A glutamine stands among the leucines of one target helix, offering hydrogen bonds in the middle of a largely nonpolar surface. The target is a bacterial ribbon-helix-helix protein of the CopG family, and its partner is a 72-residue, three-helix minibinder.

Target: MVEAKKSRFKPTVETKLAREDFNRVEAMAKAEGVTKSELVRTALLWYLDHKEEIAAKPRESETVQAIKEMTNRVCAMLARQGGLVGTLYELTWMSLPNEEARRQFQAANSTAKQKMRTRLEKDEKELAEKLSGVVKG

Starting binder: DDLFDEIVGNPDSFRRFLRFLDYYKDFLVDMTDSLVSILRKRIKNGSISSKLARATKKVIEEAEDNKRKLTQ

In silico complex, binder last:
């Protein structure tokens, strides 16, 4: 039964349910201590209120938005540190006393880059293994 | 590059992205510490001009301040 306060009597909405769905409605109404009509009315009004709200104003969950904002902030701090490291690198190069010191400095930098490359390759393998498991599932 | 949108929509991709960020942070911290150590020695030994030393100390301060923010 749909609630309509504009008329002198309340209009009716009716529908047919599969037996299994009817049994679910009946069991839930009994568990909550309400009539089947009351349960259906409440569920329908809830749906109408929330369907229109969701459809008219779809938005990301508060959790997803918070993750995006935190991720952006972390990336910005990492970018700033990367720039500062670049500046420190140039100042270090300018301060080095001879060619051998500069060669050692370049070798250390190459080693650090290789460590980062190696880590990224491990992450790619791990992802590929997970995708294989999903396909089997 | 729409990698972020794909990552947020896929939990496995997001976890991989977070691990990359953590590794990159560790890399930057290690580089900062190494470079600062070298530069402090060069400043202490008087190997660079007073003007360059002052500019270098300012950059060191900024780098260490931002590093502390990253490690919180």
């Amino acid at each position: 039964m749909v609630e309509a306060k504009k008329s002198r009597f309340k209009p009716t909405v009716e529908t047919k349910l599969a037996r299994e769905d009817f049994n679910r409605v009946e069991a839930m109404a009994k568990a909550e201590g309400v009539t089947k009509s009351e349960l259906v009315r409440t569920a329908l009004l809830w749906y109408l209120d929330h369907k229109e709200e969701i459809a008219a104003k779809p938005r990301e969950s508060e959790t997803v938005q918070a993750i995006k904002e935190m991720t952006n902030r972390v990336c910005a701090m990492l970018a700033r540190q990367g720039g500062l490291v670049g500046t420190l690198y140039e100042l270090t190069w300018m301060s080095l006393p001879n060619e051998e010191a500069r060669r050692q400095f370049q070798a250390a930098n190459s080693t650090a880059k290789q460590k980062m490359r190696t880590r990224l390759e491990k992450d790619e393998k791990e992802l590929a293994e997970k995708l294989s498991g999903v396909v089997k599932g | 590059d729409d990698l972020f949108d794909e990552i947020v929509g896929n939990p496995d991709s997001f976890r991989r992205f977070l691990r990359f960020l953590d590794y990159y942070k560790d890399f930057l911290v290690d580089m900062t510490d190494s470079l600062v150590s070298i530069l402090r020695k060069r400043i202490k030994n008087g190997s660079i001009s007073s003007k360059l030393a002052r500019a270098t100390k300012k950059v060191i301060e900024e780098a260490e301040d931002n590093k502390r923010k990253l490690t919180q």

That glutamine, target Q81, meets both helix 2 and helix 3 of the binder. All structures and outcomes here are computed, with nothing measured in a lab. Each round makes substitutions in the working design, the best binder so far.

Problem 1. After L35->V/K69->Y, is the binder predicted to attach better?

Solution. No, far less well. Binder L35, in helix 2, lies against target L88, Y89, T92 and F105, while binder K69 sits near the like charge of target R80. The variant cannot be placed reliably. Valine may be too short for that hydrophobic cluster, though this round cannot separate the substitutions.

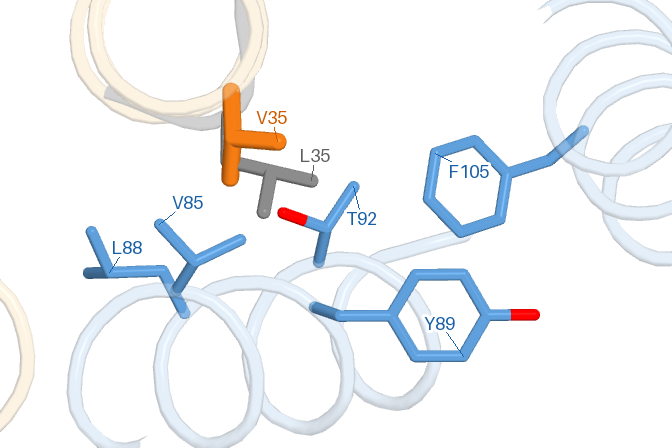
L35->V, with the old side chain gray, the new one orange, and target V85, L88, Y89, T92 and F105 blue. Only one of the repeated predictions is pictured each time, with dashes for its possible hydrogen bonds; the discussion ignores those that don't recur across predictions.

Problem 2. Would F17->Q/K25->Q/E62->K hurt the binder's modelled grip?

Solution. Yes, severely, leaving no dependable model of the complex. Binder F17 rests on target T71, binder K25 on target L78, and binder E62 grazes target L84. Trading an aromatic ring for a polar amide plausibly contributes.

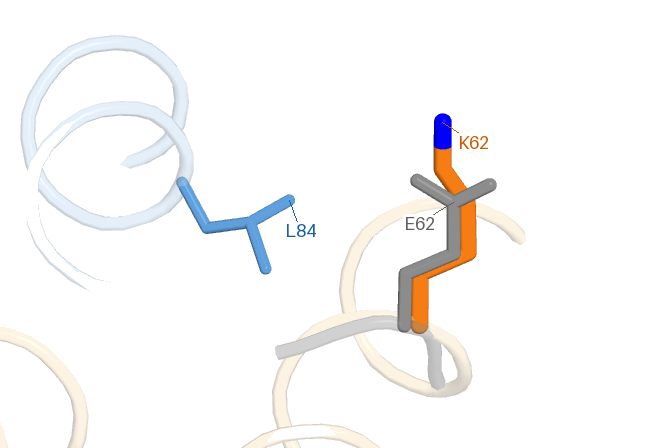
E62->K beside target L84, with the variant laid onto the earlier pose.

Problem 3. True or false: F4->L/D5->N/M31->L is expected to favor binding.

Solution. False; it is expected to disfavor binding. In helix 1, leucine keeps the phenylalanine's contact with target T71 but loses target K68, to which binder N5 now hydrogen-bonds. Binder residue 31 still meets target V85. The lost ring may outweigh the new bond.

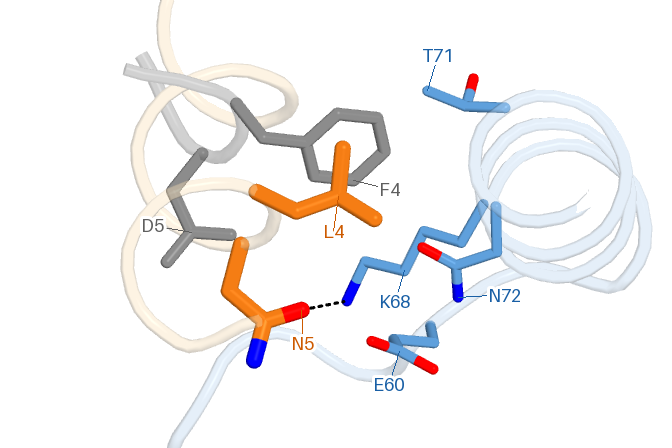
F4->L/D5->N with target E60, K68, T71 and N72.

Problem 4. How would you describe the predicted impact of D12->N/I48->K/L52->H?

Solution. Strongly negative, with the binder's position left uncertain. Binder I48, in a loop, and L52, in helix 3, cover target S95 and M94 respectively; binder D12 only brushes target K130. Polar replacements may suit that covered patch poorly.

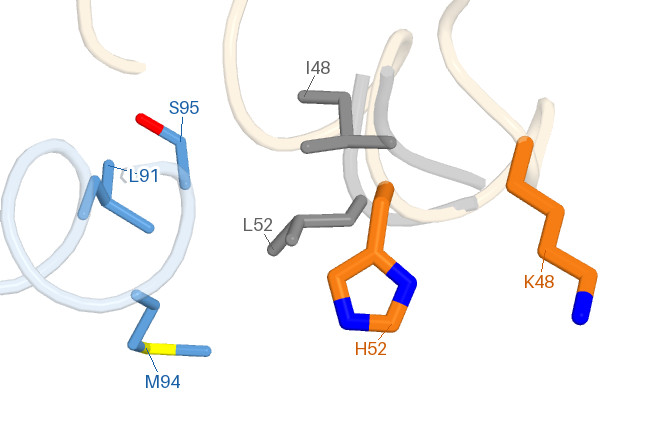
I48->K/L52->H near target L91, M94 and S95, with the variant laid onto the earlier pose.

Problem 5. Does Y24->W/F27->S/N66->Y improve computed attachment?

Solution. No, it falls sharply, and no trustworthy arrangement emerges. The rings of binder Y24 and F27 lean on target M116, while binder N66 hydrogen-bonds to target Q81 and the backbone of target M77. All three side chains change size, so any could be responsible.

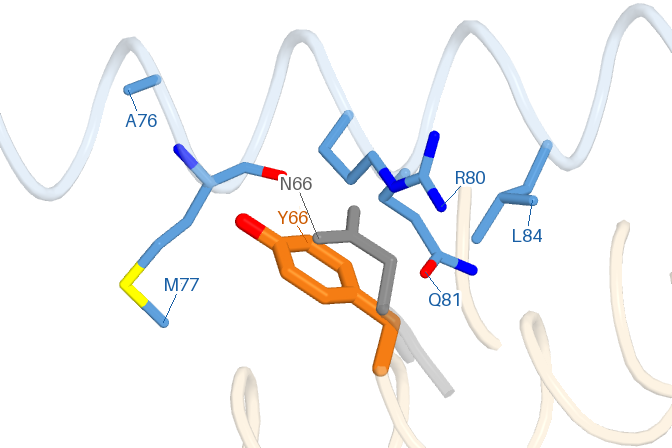
N66->Y among target A76, M77, R80, Q81 and L84.

Problem 6. Would Y23->I/M31->Q weaken the predicted grip?

Solution. No, it would improve it. Binder residue 23 shifts from target M116 to L120 while keeping target R119. Binder Q31 retains target V85 and adds a hydrogen bond to target N109, suggesting that glutamine supplies methionine's reach with a useful polar tip. Binder F17 also gains target C75. Both substitutions enter the working design.

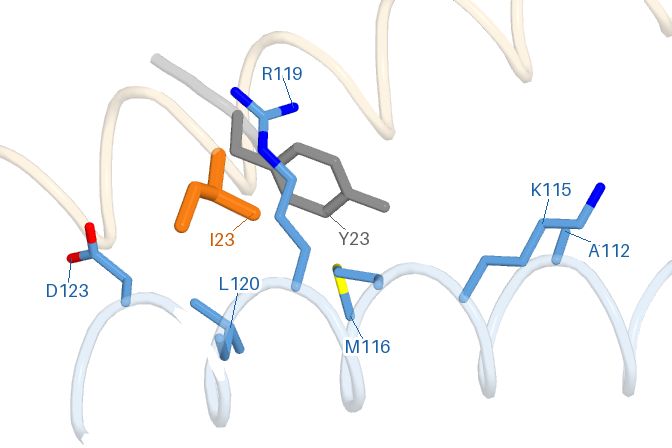
Y23->I with target residues including M116, R119 and L120.

Problem 7. True or false: L39->M/A63->R would favor modelled binding.

Solution. False; it would strongly disfavor it, and the new contacts are unresolved. Binder L39 nestles among target L88, L91 and T92, and binder A63 lies close against target Q81 and L84. A long, charged arginine may not fit there, although methionine could share the blame.

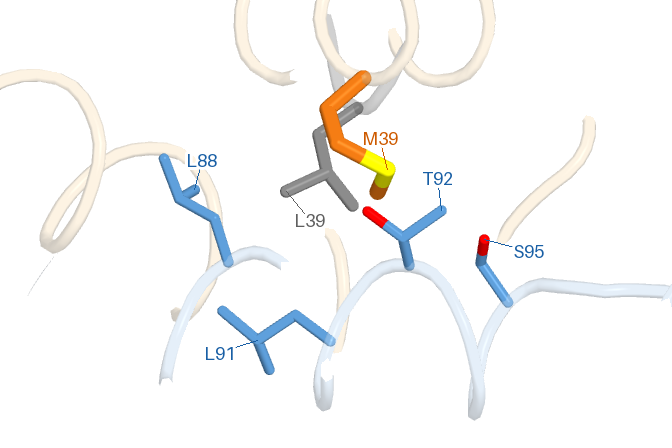
L39->M among target L88, L91, T92 and S95.

Problem 8. What impact on binding is expected from F27->Y/A63->I?

Solution. Negative, most likely. Binder Y27 keeps the same partners, target A112, K113 and M116. Binder I63 adds target V85 and L88, but binder L28 loses target V85. Extra bulk may displace existing packing.

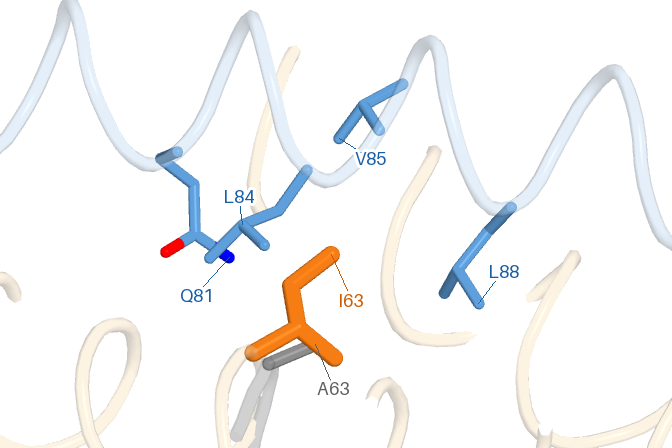
A63->I against target Q81, L84, V85 and L88.

Problem 9. After D22->N/R42->L/V59->E, is attachment predicted to be stronger?

Solution. No, much weaker, with no reliable placement. Binder V59 sits against target T87, L88 and L91, where burying a carboxylate is probably costly. Leucine also cannot reproduce the side-chain hydrogen bonding of binder R42, which reaches the backbone of target S95. Binder D22 has no consistent partner.

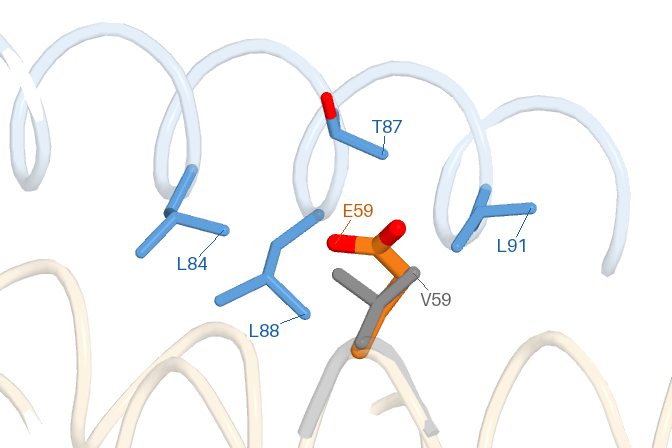
V59->E near target L84, T87, L88 and L91, with the variant laid onto the earlier pose.

Problem 10. Would D12->P/L28->A hurt the computed grip?

Solution. Yes, it would weaken it. Binder L28 spans target L78, Q81, G82 and V85, a surface alanine scarcely reaches. Binder residue 12 has no lasting contact either way, so lost leucine packing is the likelier cause. Elsewhere, binder R16 gains a salt bridge to target E124, binder D5 loses one to target K68, and binder Y24 leaves target M116.

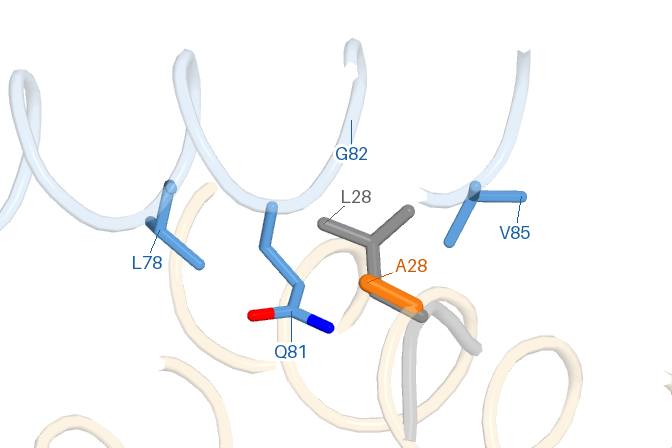
L28->A facing target L78, Q81, G82 and V85.

Problem 11. True or false: F17->H/Q31->P/I38->P is predicted to favor binding.

Solution. False; the prediction is far worse and gives no convincing complex. In the working design these positions meet target T71 and C75, V85 and N109, and T92, respectively. Two prolines probably disrupt helix 2, which carries much of the interface.

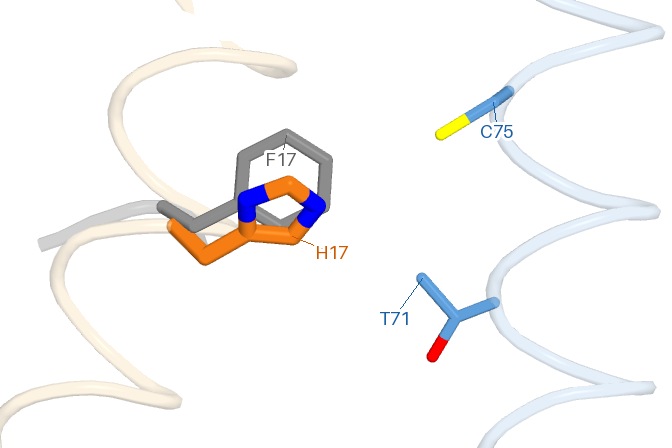
F17->H near target T71 and C75, with the variant laid onto the earlier pose.

Problem 12. How would you describe the modelled impact of R19->N/L35->H/R42->E?

Solution. Positive, most likely. Binder N19 hydrogen-bonds to target D123, which arginine simply rests against. Binder H35 keeps target L88, Y89 and F105 but drops T92; its ring may suit those aromatic neighbors. Binder E42 still touches target S95 without the hydrogen bond, and binder V36 gains target L88. All three substitutions carry forward.

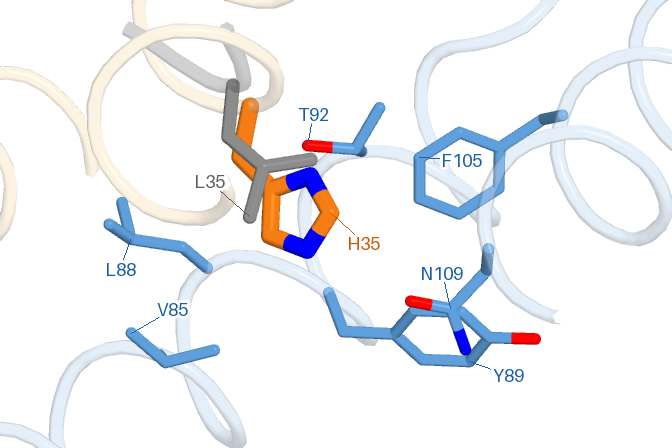
L35->H among target V85, L88, Y89, T92, F105 and N109.

Problem 13. After S13->L/R16->I/F20->M, is the binder expected to attach better?

Solution. Yes. Binder L13 reaches target L127, K130 and L131, where serine has no steady hold. Binder residue 16 gives up its salt bridge to target E124 but spreads across target D123, E126, L127 and K130. Binder M20 keeps target L120 and adds D123 and E124. Binder L3, V8 and A63 also gain contacts, while binder D26 loses its bridge to target R119. Broader packing seems to outweigh the lost charge pairs, and the working design takes all three.

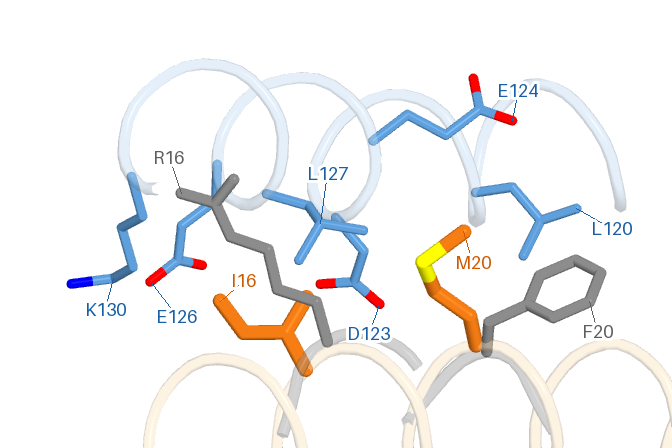
R16->I/F20->M along target L120, D123, E124, E126, L127 and K130, with the old binder laid onto the new pose.

Problem 14. Would D5->F/E6->D/E42->R loosen the predicted grip?

Solution. No, it should hold steady. Binder residue 5 trades a salt bridge with target K68 for contact with target V64, and binder residue 6 leaves target V134. Binder R42 regains the backbone of target S95 and touches target P97, while binder Q31 loses its bond to target N109. Gains and losses may cancel, and the working design stays.

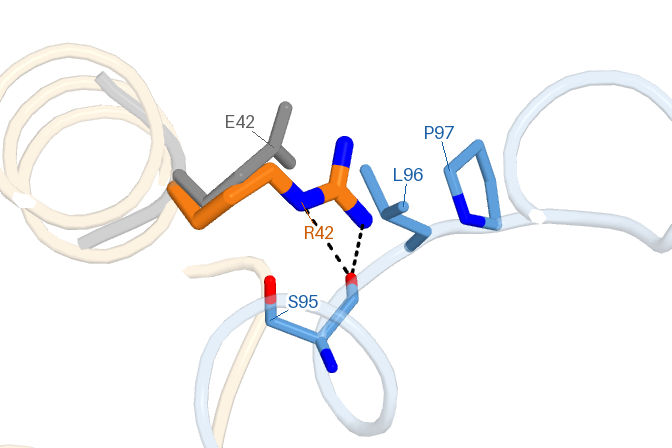
E42->R beside target S95, L96 and P97.

Problem 15. True or false: H35->I/N66->E would favor computed binding.

Solution. False; it would be about the same. Binder I35 keeps histidine's partners. Binder residue 66 exchanges hydrogen bonds to target M77 and Q81 for a salt bridge to target R80 and contact with target L84. Binder L28 and Q31 slip off target V85, perhaps offsetting any gain. Neither substitution is kept.

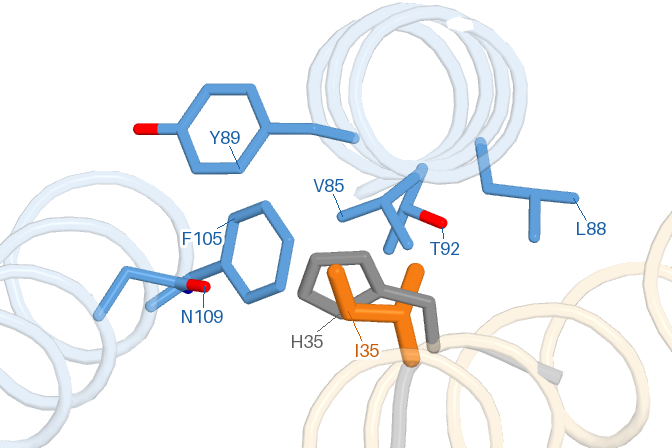
H35->I among target V85, L88, Y89, T92, F105 and N109.

Problem 16. What is the predicted impact of D26->S/K69->Y?

Solution. Negligible, most likely, and the working design stays. Binder D26 only skims target R119, so serine loses little. Binder Y69 removes the like-charge pairing with target R80 and rests on target M77, without evident benefit. This points toward L35->V as the trouble in round 1, although the surrounding design differs.

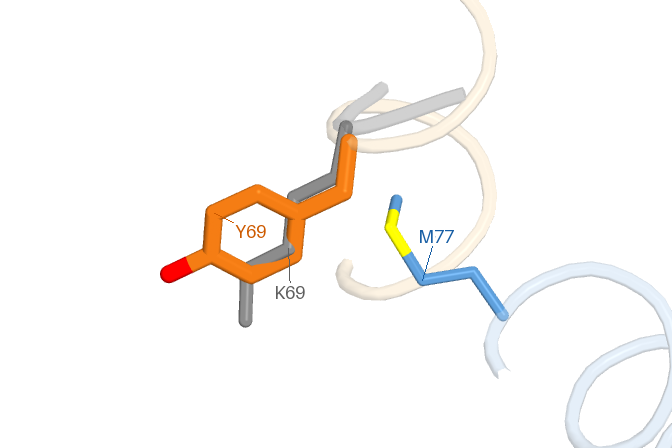
K69->Y beside target M77.

The best design comes from round 13 and combines Y23->I/M31->Q, R19->N/L35->H/R42->E and S13->L/R16->I/F20->M. Its interface is confidently modelled, and its predicted binding is far better than at the start.

Final binder: DDLFDEIVGNPDLFRIFLNMLDIYKDFLVDQTDSHVSILRKEIKNGSISSKLARATKKVIEEAEDNKRKLTQ

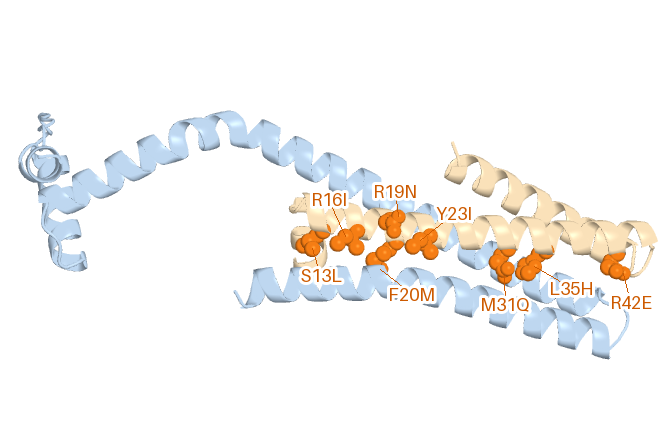
The final complex, with the target pale blue, the binder pale orange, and side chains that differ from the start as orange spheres.

The predictions favor an unbroken helix 2 with a long, mostly nonpolar face. Binder L13, I16, M20 and I23 cover the target from R119 to L131, binder Y24 and F27 lay rings on target M116, and binder L28 and L39 follow the target from L78 to T92. Binder position 35 accepts leucine, histidine or isoleucine. In helix 3, nonpolar V59 and small A63 appear preferred.

Polar side chains fit where they find partners: binder N19 with target D123, binder Q31 with target N109, and binder T32 and N66 with target Q81. Because every round changes several residues, single-position lessons remain inferences. Within that limit, the predictions disfavor prolines in the middle of helix 2, smaller side chains at binder positions 4 and 28, valine at 35, bulk at 63, and polar or charged replacements at 17, 48, 52 and 59.